Biochemist: The target is a small secreted protein from leotiomyceta: MFCRCSYIISLLAFLSFFAGSGAEQGLNITAISAANGESTLECWNLFSPPGDFAGAANYPIGNFEGAFIGVLPPQTYIGQAWARTYHRYSLVLSGLVHITLPNSKHEAWLQGGQYGLLIAADLKNTSKSGHITDFPAKDQTVIAQFPILGDLPEHAVLYKGPCKLPELIGL

The starting nanobody, numbered sequentially along the chain, is: QVQLVESGGGLVQPGGSLRLSCAASRSISRFYEMGWYRQAPGKERESVASHVLDSYTYYADSVKGRFTISRDNAKNTVYLQMNSLKPEDTAVYYCTTEGPYGGKESWGQGTQVTVSS

Structure prediction before any mutation:
Amino acid sequence: MFCRCSYIISLLAFLSFFAGSGAEQGLNITAISAANGESTLECWNLFSPPGDFAGAANYPIGNFEGAFIGVLPPQTYIGQAWARTYHRYSLVLSGLVHITLPNSKHEAWLQGGQYGLLIAADLKNTSKSGHITDFPAKDQTVIAQFPILGDLPEHAVLYKGPCKLPELIGL
Amino acid sequence: QVQLVESGGGLVQPGGSLRLSCAASRSISRFYEMGWYRQAPGKERESVASHVLDSYTYYADSVKGRFTISRDNAKNTVYLQMNSLKPEDTAVYYCTTEGPYGGKESWGQGTQVTVSS
């Protein structure tokens, strides 16, 4: 009398797991953002439906002006920083980046591979104090910077603080 | 070691205009943001305008439509054209440079702008 109801419930639960994936609609990324005049750290889902080419998921990330590769000496402390006049992606190729906030306990650690991508969106007119940047590795840090041409990408905020390992692309 | 020298400040009546210049002692990479801050007596220093690369220009809300920043890389100079000046624009104006990582800046000594009847 109860076996058929159990099958139906189990099947619906199985379908719910497959239907709830947000990763197919975008790219998860740690963001330095601003709220109430101060810089924040958030985990974003960038709206970027992936293309399906040669079995790869290909996430468009827009156009850039003045992209470059930076090579930072070991243990280079920057201090107070902003996104400045433009939003940008930063991609850590090797080494280590540490981001802290003057008015929050949230912090982000970025290294190469799955953890290396960041968007900076705390423009100087949106954040009074900025964020704090450090390149603390004992080896040089190699980073690519991509100044975003155009508007800030459409996104949803998943939660406060940097993205956690299960949300990042690359594993 | 980049030295920045401001000029063009002075006393002007409300509604008047001034053009500030900032000459750098050597070529500044287009990846460096050059800009203007100001500090009025008893107030914190605030960003007024800046320019970097080709497409990125910032203006504070209080100066939009009245001030124009321009950059002449061949002369290592940045300009601030200030029109329709108000008493609230009275401040010391500082030229700055800032690297692509948002840190270490060079500052000029400042030039006084006074808007008064």

Structural biologist: None of these binders has been made or tested; all structures and binding effects are predictions.

Biochemist: Is the Y56T candidate predicted to bind more strongly?

Structural biologist: No, it appears to bind more weakly. Tyr56 in CDR2 rests against the target's Glu65, Tyr86, Pro147 and Ile148, and hydrogen-bonds to the Ile148 backbone. The threonine version cannot be placed reliably, perhaps because the short side chain leaves that patch uncovered.

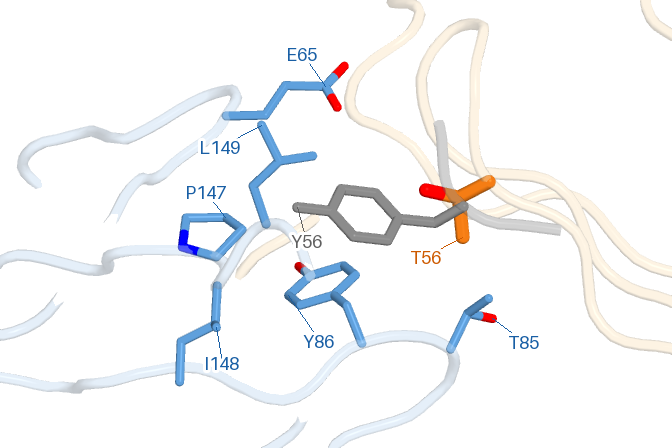
Y56T overlaid on the earlier pose near Glu65, Tyr86 and Pro147, with the old side chain gray, the new one orange and target residues blue. These views use one predicted model apiece and draw its polar contacts as dashes; the discussion ignores those that don't recur across predictions.

Biochemist: What is the expected outcome of Y101D relative to the running best?

Structural biologist: Binding is likely much impaired. Tyr101 in CDR3 covers the target's Phe68, Leu72, Ile78, Ile143 and Gln145. Aspartate yields no dependable pose, suggesting that this design relies on the ring's largely hydrophobic contacts.

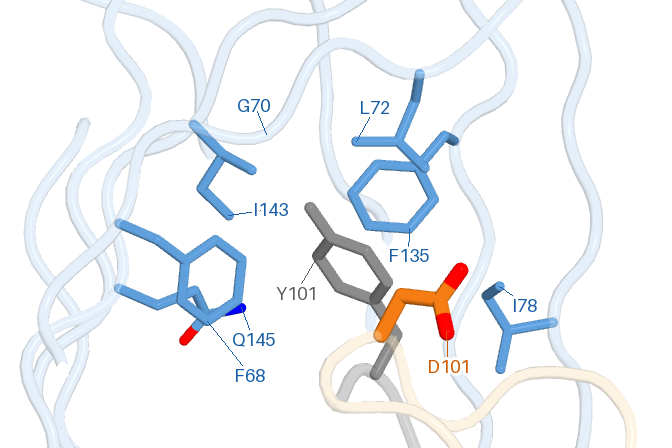
Y101D overlaid on the earlier pose near Phe68, Leu72 and Ile143.

Biochemist: What would you expect E98S to do to binding?

Structural biologist: Probably strengthen it. This CDR3 position gives up a salt bridge to the target's Lys124, and serine instead touches and hydrogen-bonds to its Arg84. The binder's Gly102 and Lys104 gain hydrogen bonds to the target's backbone at Trp82 and Tyr77, although CDR1 and CDR2 shed some contacts. The smaller residue may let CDR3 settle better. This becomes the running best.

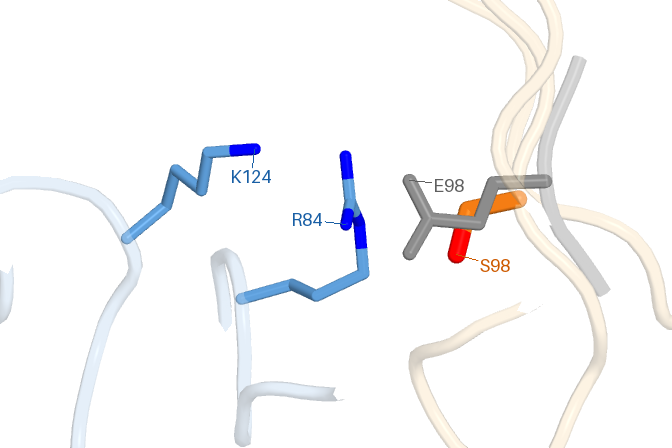
E98S with the target's Arg84 and Lys124.

Biochemist: Would G103N be a predicted gain or loss?

Structural biologist: A large loss. Gly103 in CDR3 only grazes the target's Ile78, Gln80 and Ala81, yet asparagine leaves the binding pose uncertain. The loop may need glycine's small size or backbone freedom.

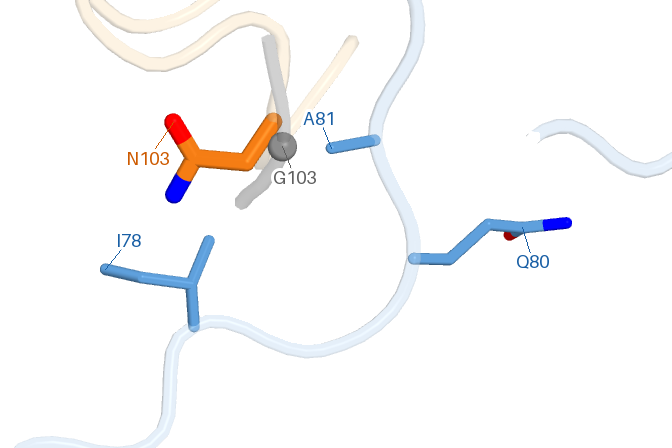
G103N beside the target's Ile78, Gln80 and Ala81.

Biochemist: Is Y56F predicted to bind more tightly?

Structural biologist: Yes, it appears so. In the running best, Tyr56 meets the target's Tyr86 and Pro147; phenylalanine keeps both and adds Glu65 and Leu149. Elsewhere, the binder's Tyr37 and Thr96 gain hydrogen bonds to the target's Thr85 and Arg84, while a few contacts lapse. Given the threonine result, the ring seems to be what matters, and the hydroxyl is dispensable. Y56F is carried forward alongside E98S.

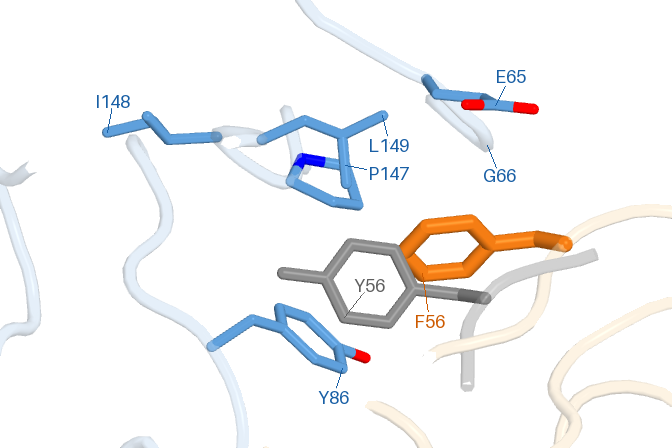
Y56F among the target's Glu65, Tyr86, Pro147 and Leu149.

Biochemist: How should Y32F compare with the running best?

Structural biologist: Predicted binding is comparable. Neither ring at this CDR1 position makes lasting contact with the target, so the hydroxyl presumably matters little.

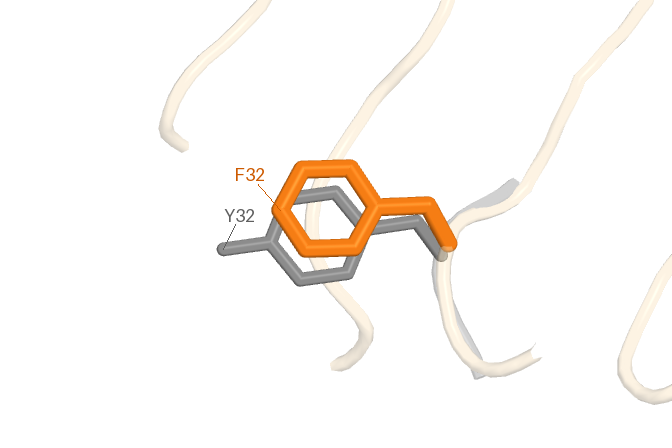
Y32F, with no target residue close enough to draw.

Biochemist: What would you expect from Y101D on the current running best?

Structural biologist: Probably little change this time. Aspartate loses the ring's contacts with the target's Phe68, Leu72, Phe135, Ile143 and Gln145, but keeps a backbone hydrogen bond to its Arg88. The interface gained through E98S and Y56F may now hold without the ring, so a substitution's effect can depend on its background. Tyrosine stays.

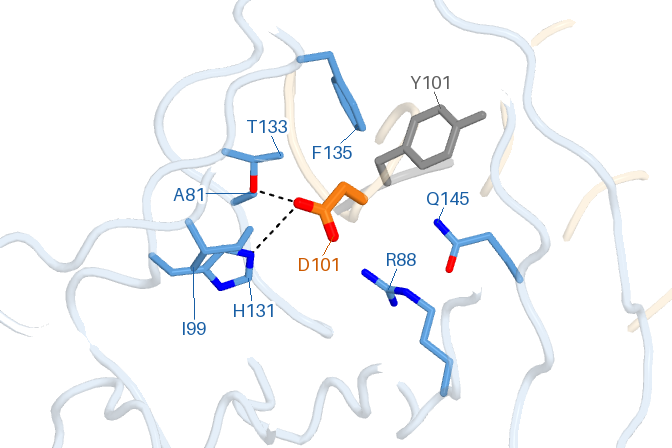
Y101D near the target's Arg88, Phe135 and Gln145.

Biochemist: Would Y101F be a gain or a loss?

Structural biologist: Neither, by prediction. Phenylalanine retains the target's Leu72, Phe135, Ile143 and Gln145, while the Phe68 contact and the backbone bond to Arg88 drop out. Either ring seems to suit this mostly nonpolar patch.

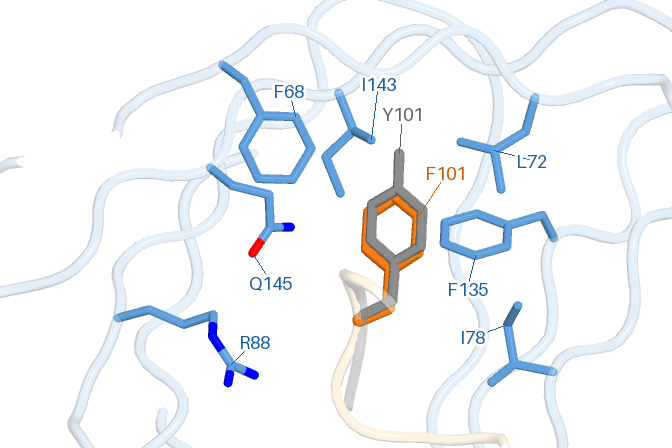
Y101F with the target's Leu72, Phe135, Ile143 and Gln145.

Biochemist: Is L53Y predicted to strengthen binding?

Structural biologist: No, it appears comparable. Leu53 in CDR2 just brushes the target's Gly66, whereas tyrosine lies against Gly66 and Phe68. The added contact brings no clear benefit, so leucine stays.

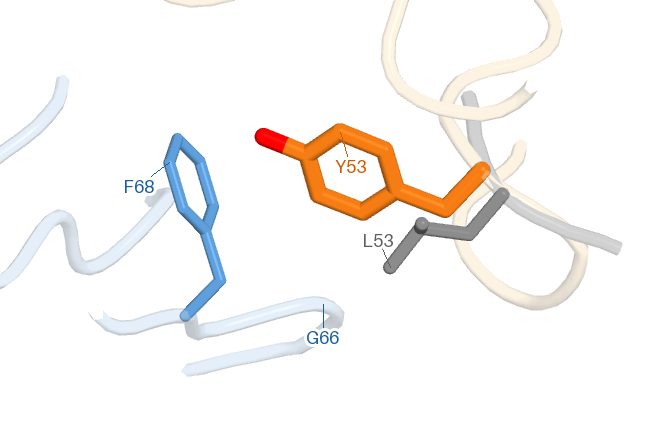
L53Y beside the target's Gly66 and Phe68.

Biochemist: What is the expected outcome of G102Y?

Structural biologist: Binding is likely far weaker. Gly102 in CDR3 forms a backbone-to-backbone hydrogen bond with the target's Trp82. Tyrosine loses it and leans on the target's Ile78 as the pose shifts. The binder gains contacts around the target's Glu65 and Gly66 but loses hydrogen bonds to Arg84 and Thr85. Bulk here probably prevents the close backbone approach.

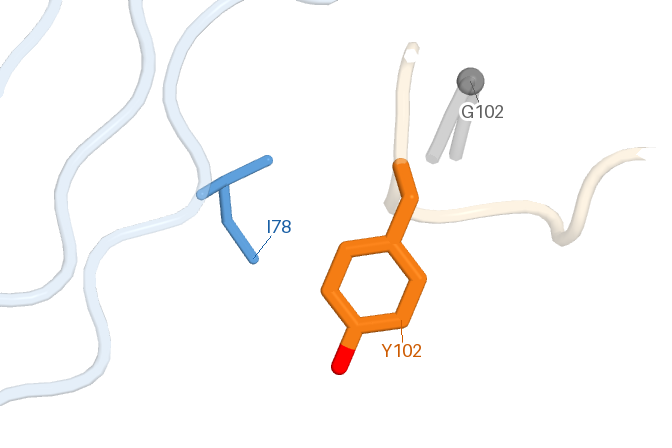
G102Y near the target's Ile78, with the old binder overlaid on the new pose.

Biochemist: What would you expect S50T to do?

Structural biologist: Probably nothing. Ser50 in CDR2 scarcely reaches the target's Thr85, and threonine hydrogen-bonds to it. However, the binder's Glu33 loses its own bond to Thr85, so this may be an even exchange, despite added contacts with the target's Phe68 and Arg88.

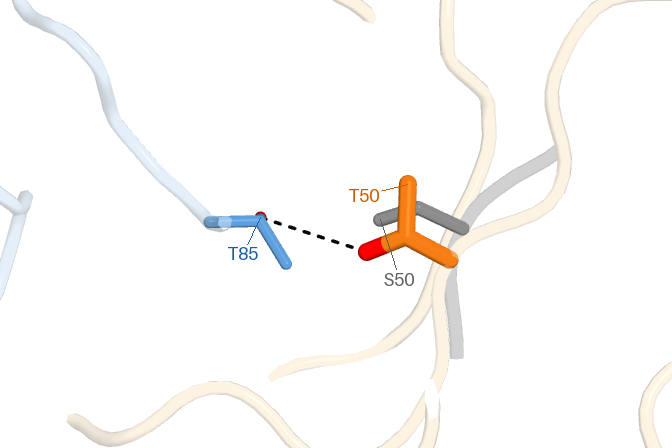
S50T beside the target's Thr85.

Biochemist: Would Y101K be a predicted gain or loss?

Structural biologist: A large loss. Tyrosine's fit against the target's hydrophobic patch gives way to no trustworthy pose. Since this same background tolerates aspartate, losing the ring cannot be the whole explanation. A positive charge may be unwelcome near the target's Arg88.

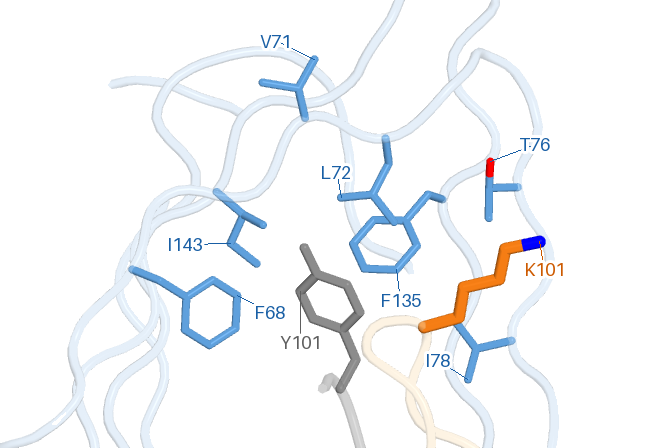
Y101K overlaid on the earlier pose near Phe68, Leu72 and Phe135.

Biochemist: Is K104G predicted to bind more strongly?

Structural biologist: No, it appears about the same. Lys104 in CDR3 rests on the target's Ile78, while glycine only skims its Gln80. The lysine's contact seems to contribute little.

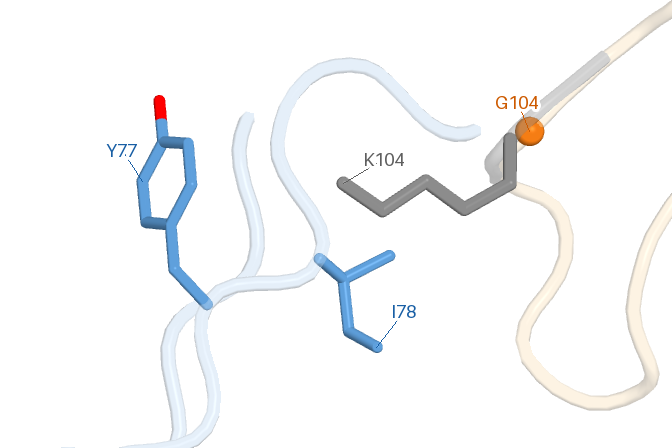
K104G near the target's Tyr77 and Ile78.

Biochemist: And the expected outcome of K104L?

Structural biologist: Likely comparable to the running best. Leucine makes only glancing contact with the target's Ile78 and Gln80. Neither charge nor bulk seems important here, and lysine stays.

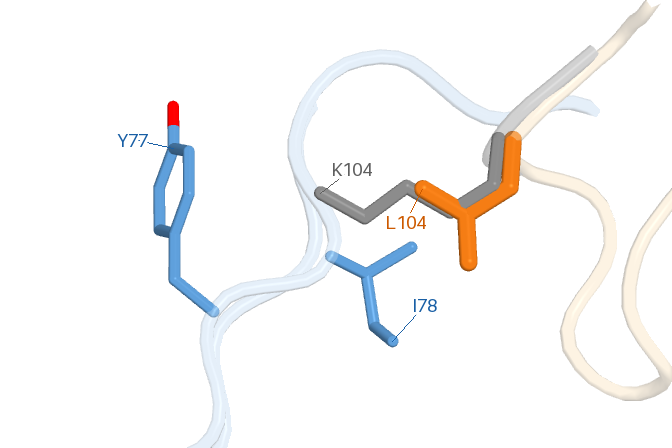
K104L near the target's Tyr77 and Ile78.

Biochemist: What would you expect E105Y to do to binding?

Structural biologist: Probably weaken it greatly. Glu105 in CDR3 lies against the target's Trp82 and forms salt bridges with its Arg84 and Lys124. Tyrosine hardly reaches Lys124, the pose moves, and the binder's Tyr37 and Tyr58 lose hold of the target's Thr85. A neutral ring apparently cannot replace the carboxylate between those positive charges.

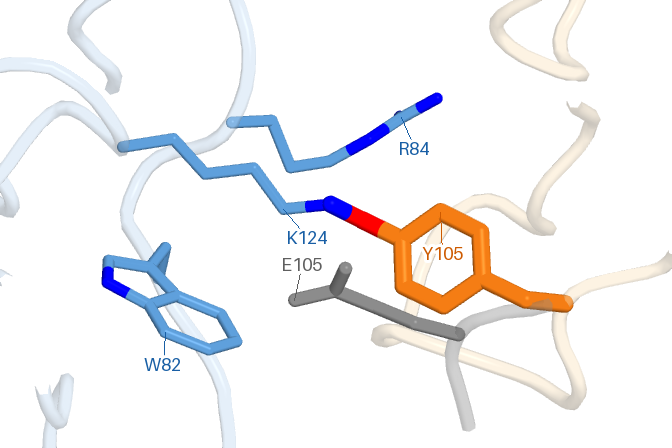
E105Y with the target's Trp82, Arg84 and Lys124.

Biochemist: Would E33Y be a gain or a loss?

Structural biologist: A large predicted loss. Glu33 in CDR1 makes a salt bridge with the target's Arg84 and a hydrogen bond to its Thr85. With tyrosine, no convincing pose emerges; lost charge, added bulk or both could be responsible.

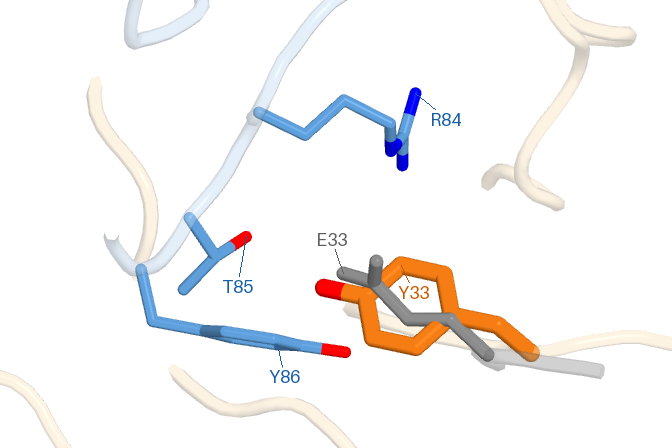
E33Y overlaid on the earlier pose near Arg84, Thr85 and Tyr86.

Biochemist: Is Y101T predicted to bind more strongly?

Structural biologist: No, it appears to bind more weakly. Threonine keeps the backbone bond to the target's Arg88 but, of the ring's partners, touches only Phe135. Reduced coverage may contribute, though the contacts don't explain why aspartate fares better on this background.

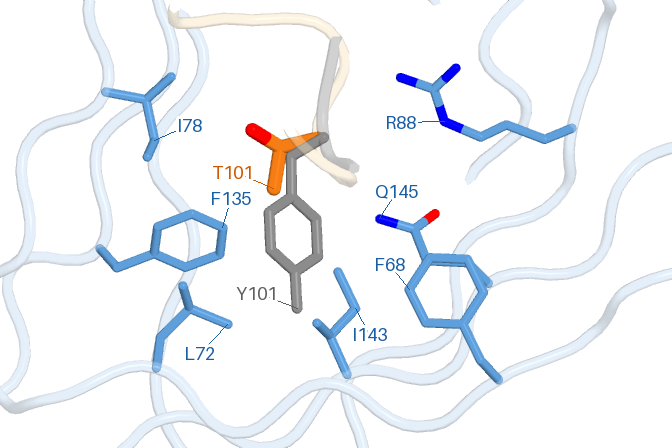
Y101T with the target's Phe68, Arg88 and Phe135.

Biochemist: What is the expected outcome of V52I?

Structural biologist: Binding is likely improved. Val52 in CDR2 only just reaches the target's Tyr86, while isoleucine sits against it. The extra methylene probably fills a small gap beside the ring. This substitution is kept.

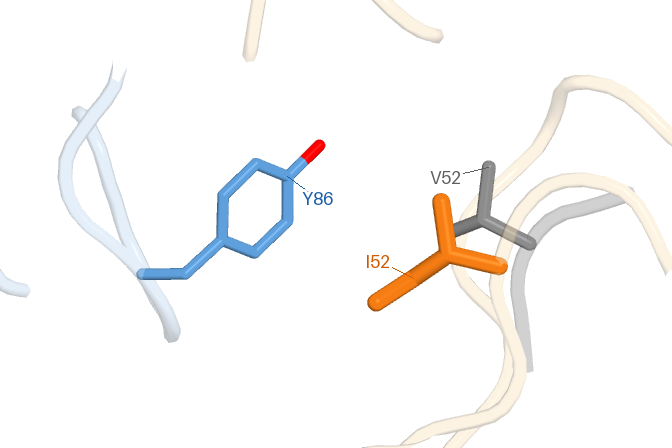
V52I beside the target's Tyr86.

Biochemist: Which design is best overall?

Structural biologist: The V52I/Y56F/E98S nanobody, which has a confidently modelled interface and is predicted to bind far better than the starting design: QVQLVESGGGLVQPGGSLRLSCAASRSISRFYEMGWYRQAPGKERESVASHILDSFTYYADSVKGRFTISRDNAKNTVYLQMNSLKPEDTAVYYCTTSGPYGGKESWGQGTQVTVSS

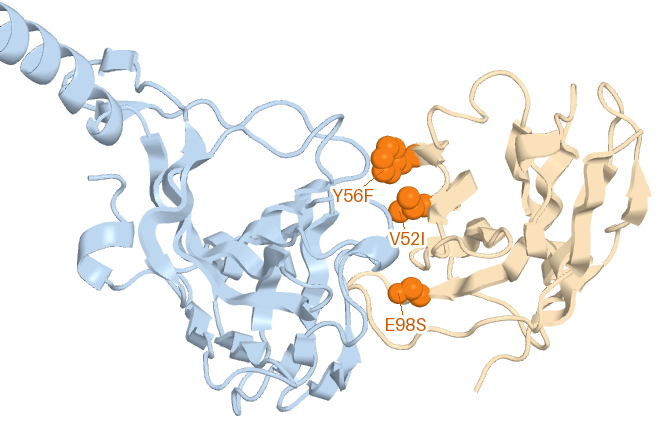
The final complex, with the target pale blue, the binder pale orange and the substituted side chains as orange spheres.

Biochemist: So what does this target want from a binder?

Structural biologist: The predictions favor acidic residues at binder positions 33 and 105, pairing with the target's Arg84 and, for 105, also Lys124. At 98, serine beats glutamate, so not every salt bridge is worth keeping. The binder's Tyr37, Tyr58 and Thr96 support this polar region around the target's Arg84 and Thr85.

They also favor nonpolar side chains against the target's Tyr86: isoleucine at 52 and phenylalanine at 56, which also covers Pro147. At 101, tyrosine or phenylalanine suits the target's Leu72, Phe135 and Ile143, while aspartate is tolerated only on the improved background. Glycine is preferred at 102 and 103, where CDR3 runs close to the target.

Positions 32, 50, 53 and 104 accept the substitutions tried without clear benefit. The changes to avoid are larger residues in place of those glycines, tyrosine in place of Glu33 or Glu105, threonine at 56 or 101, and lysine at 101.